Mutating a minibinder against 2DS25.1

The target was the computationally designed protein 2DS25.1.

Target sequence: DEEEIQKAIEELLRKGVSEEEAAIIIVQRFNVAVVVVVQDERQAKHISEYIRRYIPEADVILFANIVVIKVETHELRKRVWEAAQKAY

Starting binder sequence: MSEEELREKIIEALEKRAEKSPPRLRRLLEAAIKYLKSGEEVKEADIILIDGDNIYQLRLAPNKIELYVYKKGGEPNEVELSLSAEEEEQ

Computed backbone of the complex, before any changes:
């Protein structure tokens, strides 16, 4: 599942699909709760590390400038959004 | 209003917003428009786009689409696009 999402992102970006469009495709195809698209890989890594630290229940997938965040409950979705905003 | 009419209104609003949006937000909104026009089911999700000093949150749901705009270090601004079928709750 995690590998499938990473391969999908990789394929989309390699084919020239924009990061923004890839985000739409990923959230809808894989029923993922939150996708964060940032300006560079360092920002993505920072956000991913912050979320993993403060919300260990979240599955965080980092690929280039894209952070994919899977959570099981709507309560966790709100926490993920708040954490991502703080990490930025 | 019907689901088809709501979707068309959402697309129209997104098209209007995309015309005046910076390149990265425009691409995100155009991608959302493309998805809505495909007729596929819309699942609940959030896409957060960080572009310079602006943070954009595009919230997708079966019956609504919301766009929130924030400044880095600032408070959330007002909702710019919010279309829902809330009057159909009854």

Nothing was measured in a lab: every structure was predicted, and each effect was judged from the computed interface.

The first variant carried V42I, D46N and Y70W. Binder Val42 had grazed target Gln28, Asp46 had paired with the target's strand and formed a salt bridge to its Arg77, and Tyr70 had rested on target Trp81. The prediction came out about level, so the starting design remained the incumbent. Asn46 lost the salt bridge but kept the backbone hydrogen bonds, suggesting that the charge was dispensable. Trp70 lay against target Gln85.

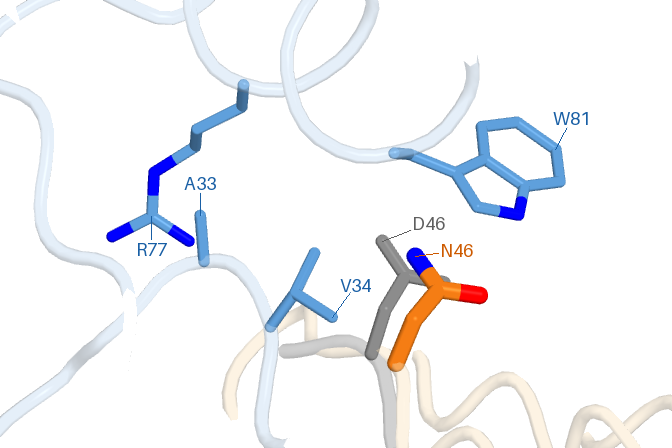
D46N near target Ala33, Val34, Arg77 and Trp81, with the old side chain gray, the new one orange and target residues blue. Here and below, any dashes link polar atoms that lie close in one sampled model; the text goes by what most predictions agree on, which may be fewer bonds.

Next came I50F and Y70D. On the binder's first strand, Ile50 had touched target Val38 and Tyr88, while Tyr70 on its third strand had met target Trp81. This variant came out ahead in the prediction and became the incumbent. Phe50 kept the old contacts and added target Val36, Ile47, Ala84 and Gln85, whereas Asp70 hardly reached the target. The ring probably filled a largely hydrophobic pocket between strand and helices more completely, though neither mutation was tested alone.

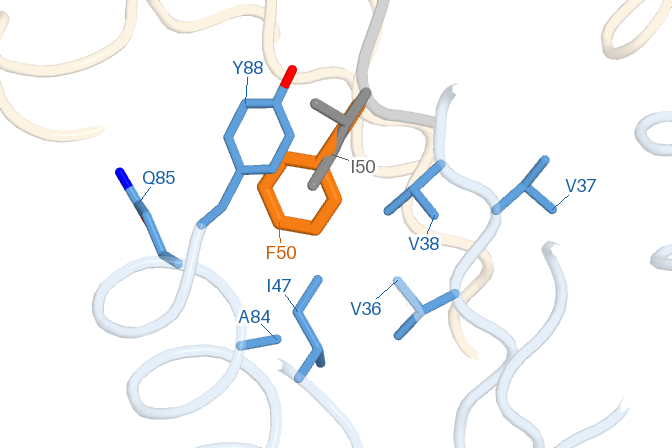
I50F among target Val36, Val38, Ile47, Ala84, Gln85 and Tyr88.

I47Y, G52D and N77W followed. Binder Ile47 had sat against target Ala23, Ile24 and Val27, the Gly52 backbone had bonded to target Gln39 and Tyr88, and Asn77 had lacked a steady partner. The prediction put the variant behind. Tyr47 added a hydrogen bond to target Gln28, Asp52 held both earlier partners, and Trp77 reached target Trp81. These contacts did not explain the setback.

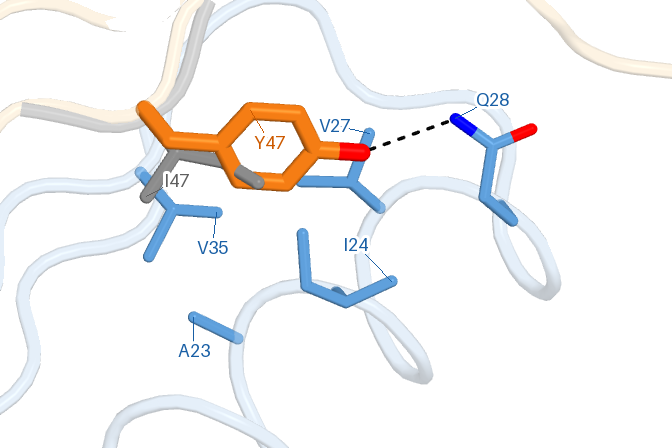
I47Y beside target Ala23, Ile24, Val27 and Gln28.

A32G, I48V and Q57N each shortened a side chain. Binder Ala32 had brushed target Ile24, Ile48 had covered target Val34, Val36 and Trp81, and Gln57 had shared that tryptophan. The result was a near tie, and the incumbent stayed. Val48 gave up target Val34 but retained its other contacts and strand pairing, and Asn57 still met the tryptophan, which apparently sufficed.

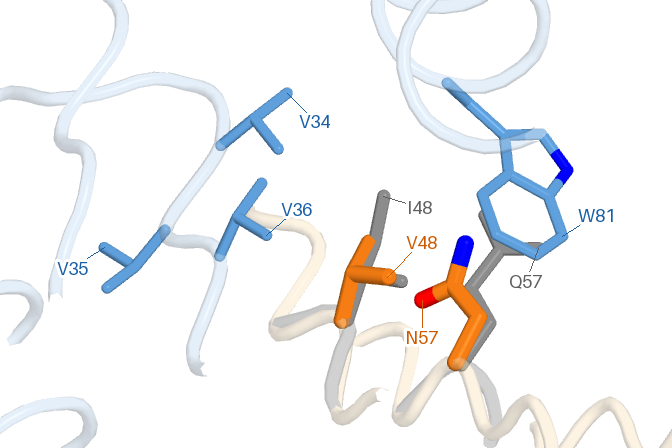
I48V and Q57N with target Val34, Val35, Val36 and Trp81.

R27I and I48M replaced an arginine salt-bridged to target Glu20 and the isoleucine over target Val34, Val36 and Trp81. Neither design led in the prediction, so the mutations were dropped. Met48 reproduced the isoleucine's contacts, and Ile27 still leaned on target Glu20. That salt bridge seemed expendable, at least alongside the methionine.

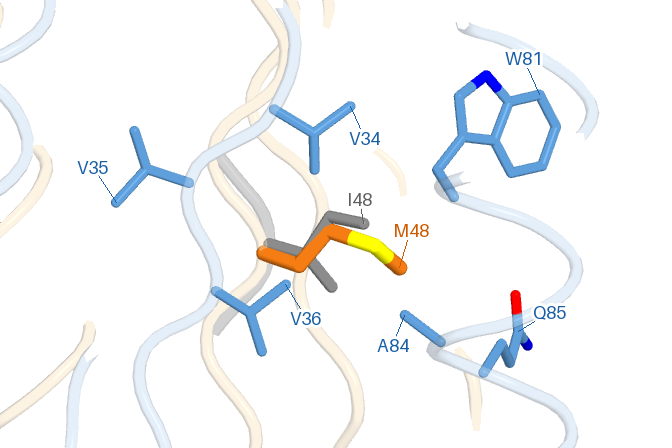
I48M against target Val34, Val36, Trp81, Ala84 and Gln85.

Y35W was paired with K43P. Binder Tyr35 had lain on target Ile24 and Gln28, and the loop residue Lys43 had touched target Val27 and bonded to the backbone of Gln28. The pair came out behind in the prediction. Trp35 extended to target Val27, but Pro43 lost the hydrogen bond and most of its contact. Proline has no hydrogen bond donor and restricts the backbone, which may have suited this loop poorly.

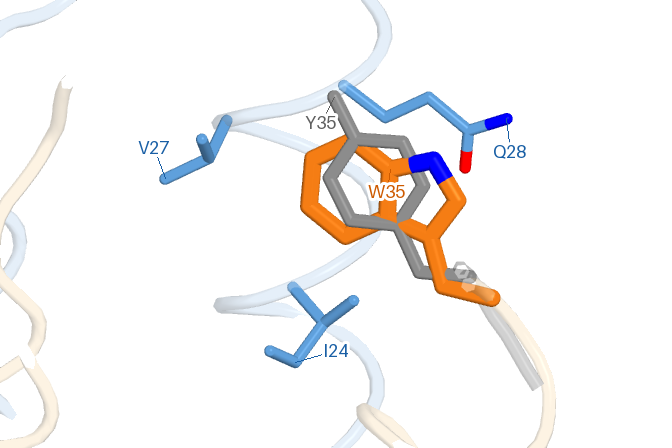
Y35W over target Ile24, Val27 and Gln28.

Another variant combined A31V, E40V and K43E. Binder Ala31 had nestled against target Glu21 and Ile24, while Glu40 and Lys43 had both hydrogen-bonded to target Gln28. It fell far behind in the prediction. Both bonds disappeared, although Val40 still touched that glutamine and Glu43 found target Asn31. Val31 gained no partners, so its branched side chain may only have crowded the two helices.

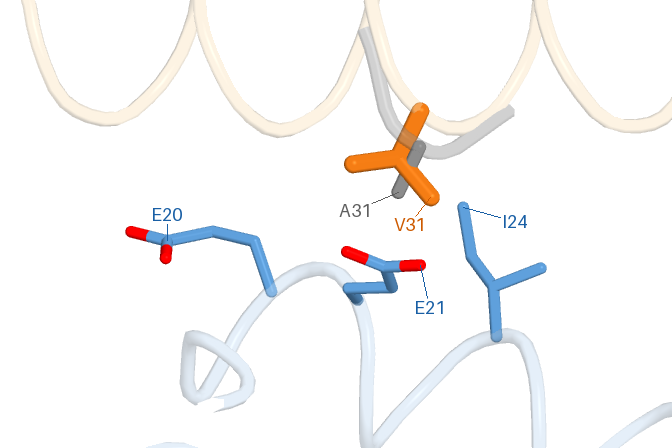
A31V facing target Glu20, Glu21 and Ile24.

I47V, Q57T and D70L were tried together. Binder Ile47 had contacted target Ala23, Ile24 and Val27, Gln57 had rested on target Trp81, and Asp70 had skimmed target Gln85. The prediction placed this variant ahead, and all three mutations were carried forward. Thr57 added a hydrogen bond to target Trp81, while Val47 and Leu70 made only light contact. Elsewhere, Lys43 bonded to the backbone of target Phe30 and Ile55 met target Tyr88. The threonine hydroxyl may have helped, or the smaller valine may have let its neighbors settle closer.

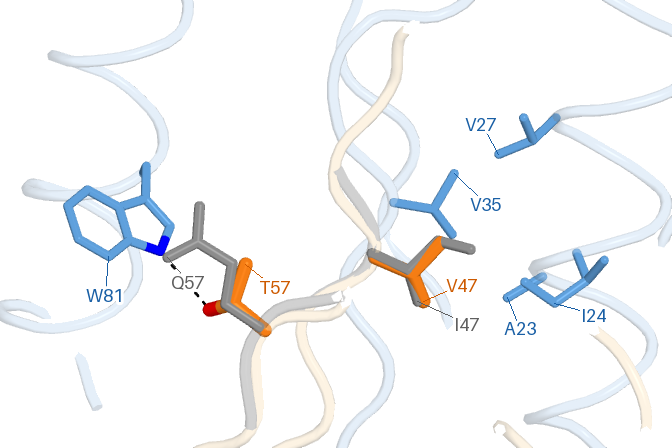
I47V and Q57T with target Ala23, Ile24, Val27, Val35 and Trp81.

K43P and A45G changed two binder residues that had lain against target Val27, the lysine also bonding to the target backbone at Gln28 and Phe30. They came out behind the incumbent. Pro43 touched target Val27 and Gln28 but made neither bond, and Gly45 had only faint contacts. Losing the lysine's amine, the alanine's methyl group or both probably loosened this patch.

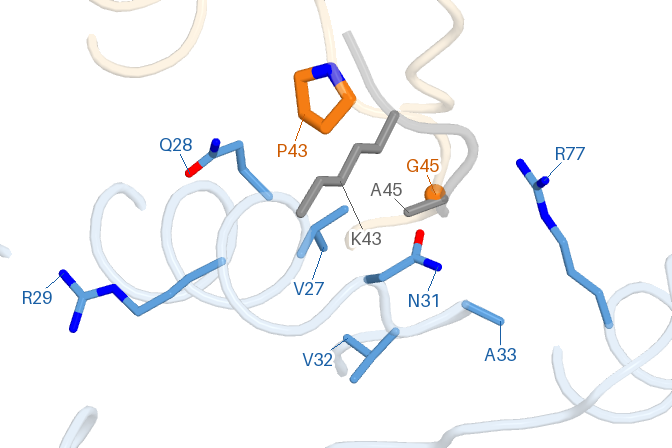
K43P and A45G near target Val27, Gln28, Asn31 and Ala33.

A45G was then combined with R17E and D51E. Binder Ala45 had touched target Val27, Arg17 had made no lasting contact, and Asp51 had grazed target Gln39 and Tyr88. In the prediction, the variant trailed. Neither glutamate gained a partner, and Gly45 again lost its hold on target Val27. This pointed toward the glycine, which also tends to destabilize strands, although a charge effect remained possible.

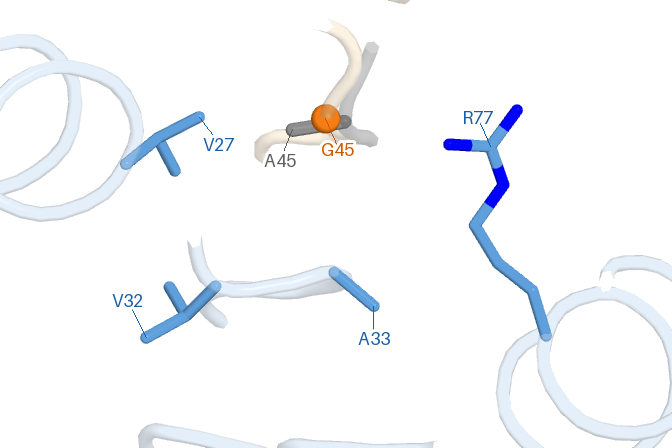
A45G beside target Val27, Val32, Ala33 and Arg77.

The next variant joined Y35D to K43P and A45G. Binder Tyr35 had spanned target Ile24 and Gln28, with Lys43 and Ala45 on target Val27. It finished behind in the prediction. Asp35 reached only target Ile24, and the lysine's hydrogen bonds were gone. Since the other two mutations had already trailed as a pair, the aspartate's share was unclear.

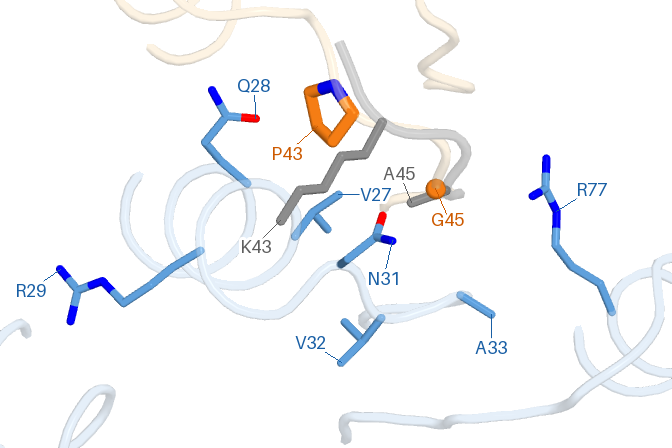
K43P and A45G, in the variant carrying Y35D, near target Val27, Gln28 and Val32.

E40V, V47L and L49I came next. Binder Glu40 had bonded to target Gln28, Val47 had sat loosely by target Ala23, Ile24, Val27 and Val35, and Leu49 had touched target Glu20 and Val37. The incumbent stayed ahead in the prediction. Val40 left the interface and Ile49 lost target Glu20, while Leu47 pressed more firmly on the target helix. As with tyrosine, more contact at binder position 47 did not appear to secure an advantage.

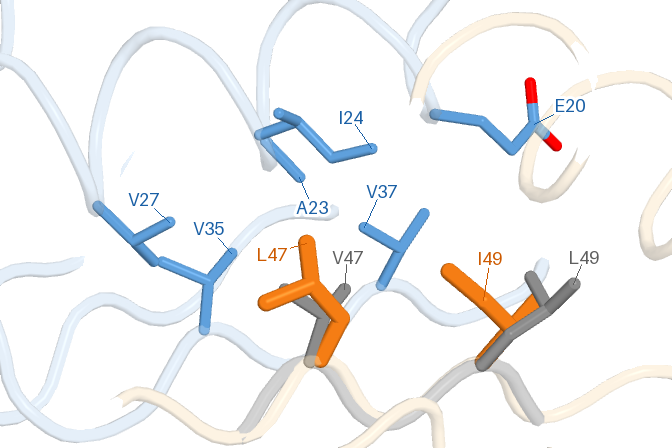
V47L and L49I with target Glu20, Ala23, Ile24, Val27 and Val37.

R24Q was tested with A31V and K43E. Binder Arg24 had formed salt bridges to target Glu19 and Glu20, Ala31 had faced target Glu21 and Ile24, and Lys43 had held the end of that helix. This set came out far behind in the prediction. Gln24 traded the salt bridges for hydrogen bonds to target Glu20 and Gln39, and Glu43 lost the lysine's side-chain bonds. A31V and K43E had now shared two large setbacks, casting suspicion on one or both. A helix's C-terminal carbonyls generally favor a positive neighbor over a negative one.

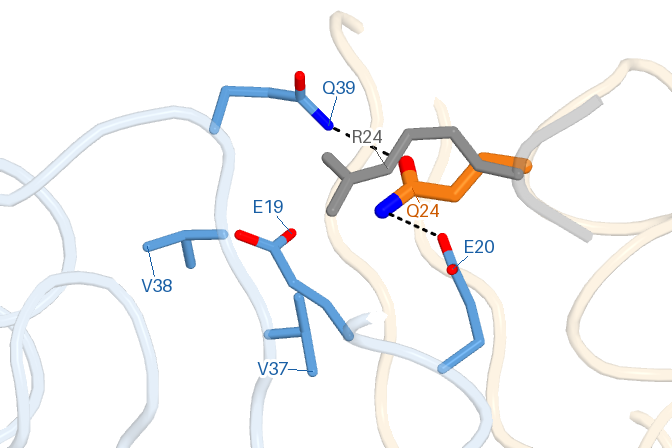
R24Q near target Glu19, Glu20, Val38 and Gln39.

E44L, D46R and L49I altered the binder's first strand and the loop before it. Glu44 had brushed target Val32 and Arg77, Asp46 had paired with target Ala33 and Val35, and Leu49 had met target Glu20 and Val37. The prediction was essentially unchanged, and the incumbent was retained. Leu44 reached target His74, Arg46 reached target Trp81, and Ile49 kept both partners. The charge reversal at position 46 was probably tolerated because its pairing ran through the backbone.

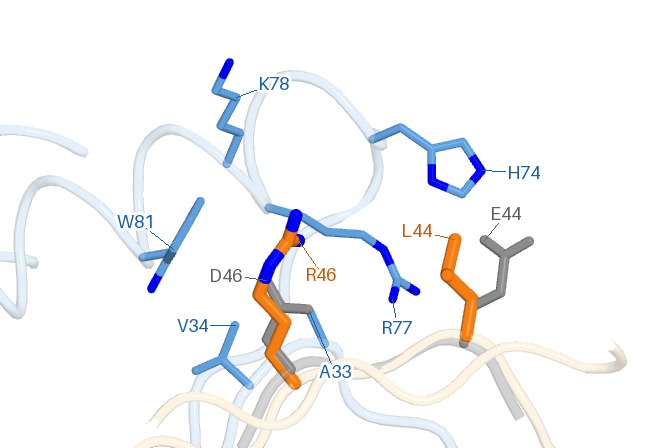
D46R and E44L by target Ala33, His74, Arg77 and Trp81.

E40M, E44S and D51A removed three binder acids. Glu40 had bonded to target Gln28, whereas Glu44 had only skimmed target Val32 and Arg77, and Asp51 target Gln39 and Tyr88. The variant landed behind in the prediction. Met40 had no steady partner, and Ser44 and Ala51 stayed peripheral. The lost hydrogen bond was a possible cause, though it had also vanished in the preceding variant without evident cost.

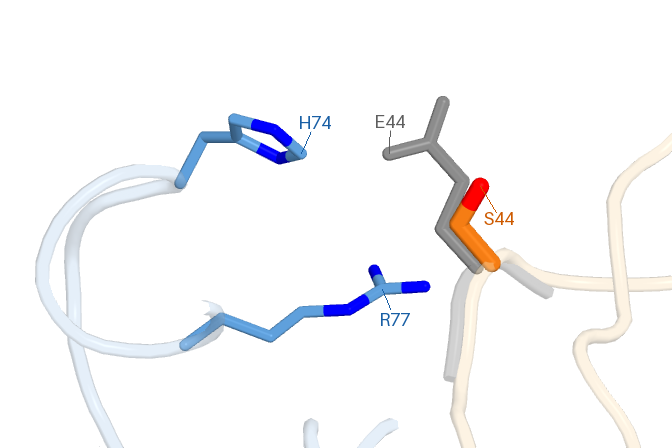
E44S near target His74 and Arg77.

R24V, L28Y and K72F followed. Binder Arg24 had engaged target Glu19 and Glu20, Leu28 had lain on target Glu20 and Ile24, and Lys72 had bonded to the backbone of target Tyr88. The prediction left this variant far behind. Val24 made no stable contact, Tyr28 lost target Ile24, and Phe72 touched target Tyr88 without the bond. Removing the positive charge beside two target glutamates likely contributed.

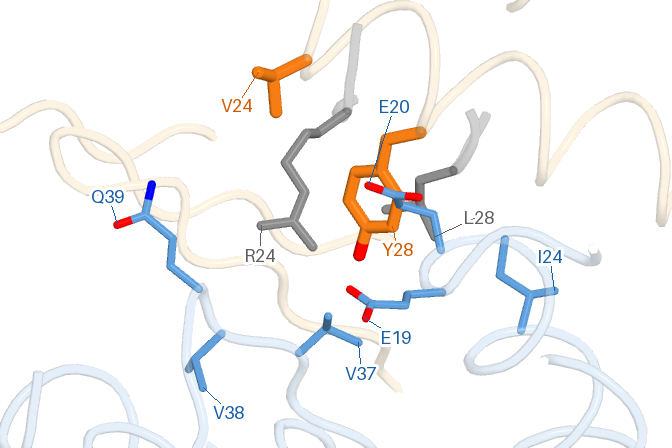
R24V and L28Y with target Glu19, Glu20, Ile24 and Val37.

R27K and S38H both lay in the binder's second helix, where Arg27 had formed a salt bridge to target Glu20 and Ser38 had just reached target Gln28. Together they came out behind. Lys27 kept contact but lost the bridge, His38 had no steady partner, and binder Glu40 let go of target Gln28. Because R27I had shed the same bridge without a net penalty, the histidine may have disturbed the adjoining loop.

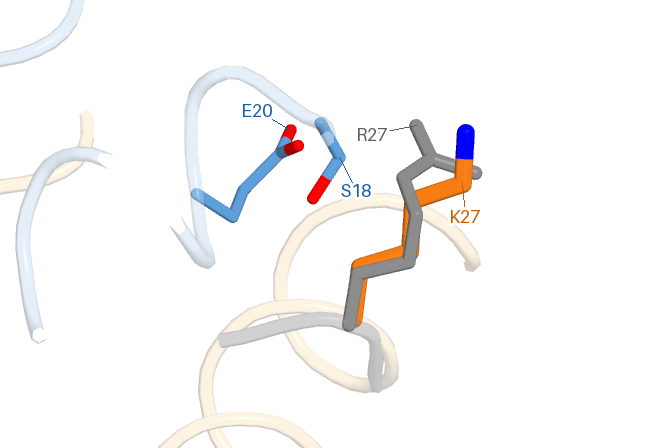
R27K beside target Ser18 and Glu20.

Y35F and F50W exchanged aromatic rings. Binder Tyr35 had covered target Ile24 and Gln28, and Phe50 had occupied the pocket between the target's strand and helices. The prediction ranked the pair behind the incumbent. Phe35 kept the tyrosine's partners, but Trp50 lost target Val36, Ala84 and Gln85 while gaining Ala87. The larger indole probably could not sit as the phenyl ring had.

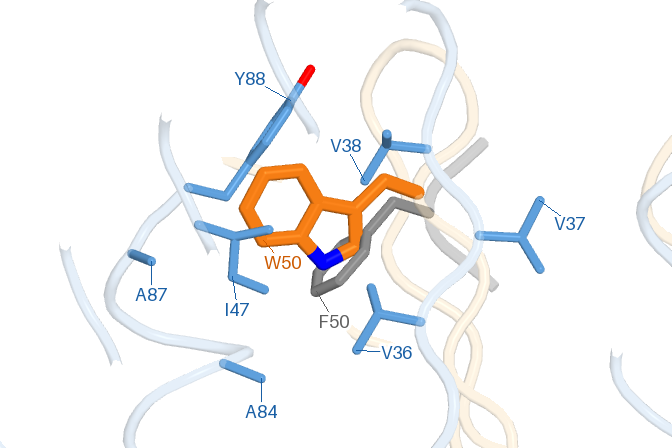
F50W among target Val36, Val38, Ile47, Ala84, Ala87 and Tyr88.

The best design overall carried I47V, I50F, Q57T and Y70L, the last by way of aspartate. It came out ahead of the start in the prediction, with a confidently modelled interface.

Final binder sequence: MSEEELREKIIEALEKRAEKSPPRLRRLLEAAIKYLKSGEEVKEADVILFDGDNIYTLRLAPNKIELYVLKKGGEPNEVELSLSAEEEEQ

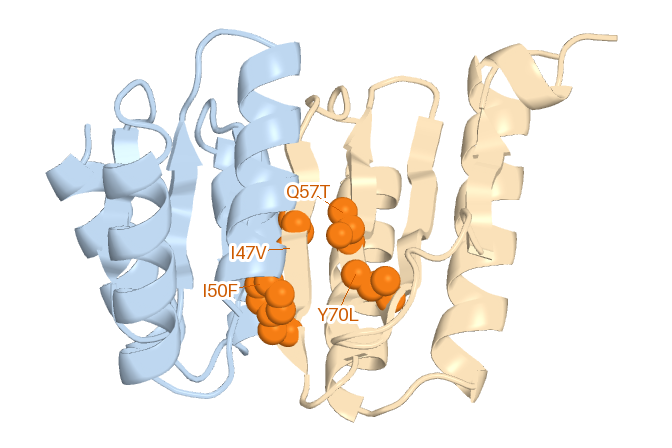
The final complex, with the target pale blue, the binder pale orange and side chains that differ from the start as orange spheres.

The predictions favored a binder strand whose positions 46, 48 and 50 paired with the backbone of target Ala33, Val35 and Val37. Phenylalanine at 50 appeared to fit the neighboring pocket best. Position 48 accepted several hydrophobic side chains, and 46 accepted either charge. The preferred binder also had a small valine at 47, alanine at 45 against target Val27, and threonine at 57 bonding to target Trp81.

Along the target helix, the predictions favored binder Arg24 beside target Glu19 and Glu20, Leu28 and a small Ala31 against target Ile24, and an aromatic ring at 35. Binder Glu40 and Lys43 supplied hydrogen bonds around target Gln28. Changes to avoid in the binder were removal of Arg24, valine at 31, hydrophobic residues at 40, proline or glutamate at 43, glycine at 45, leucine or tyrosine at 47, and tryptophan at 50. Every variant combined mutations, so each of these preferences remained an inference.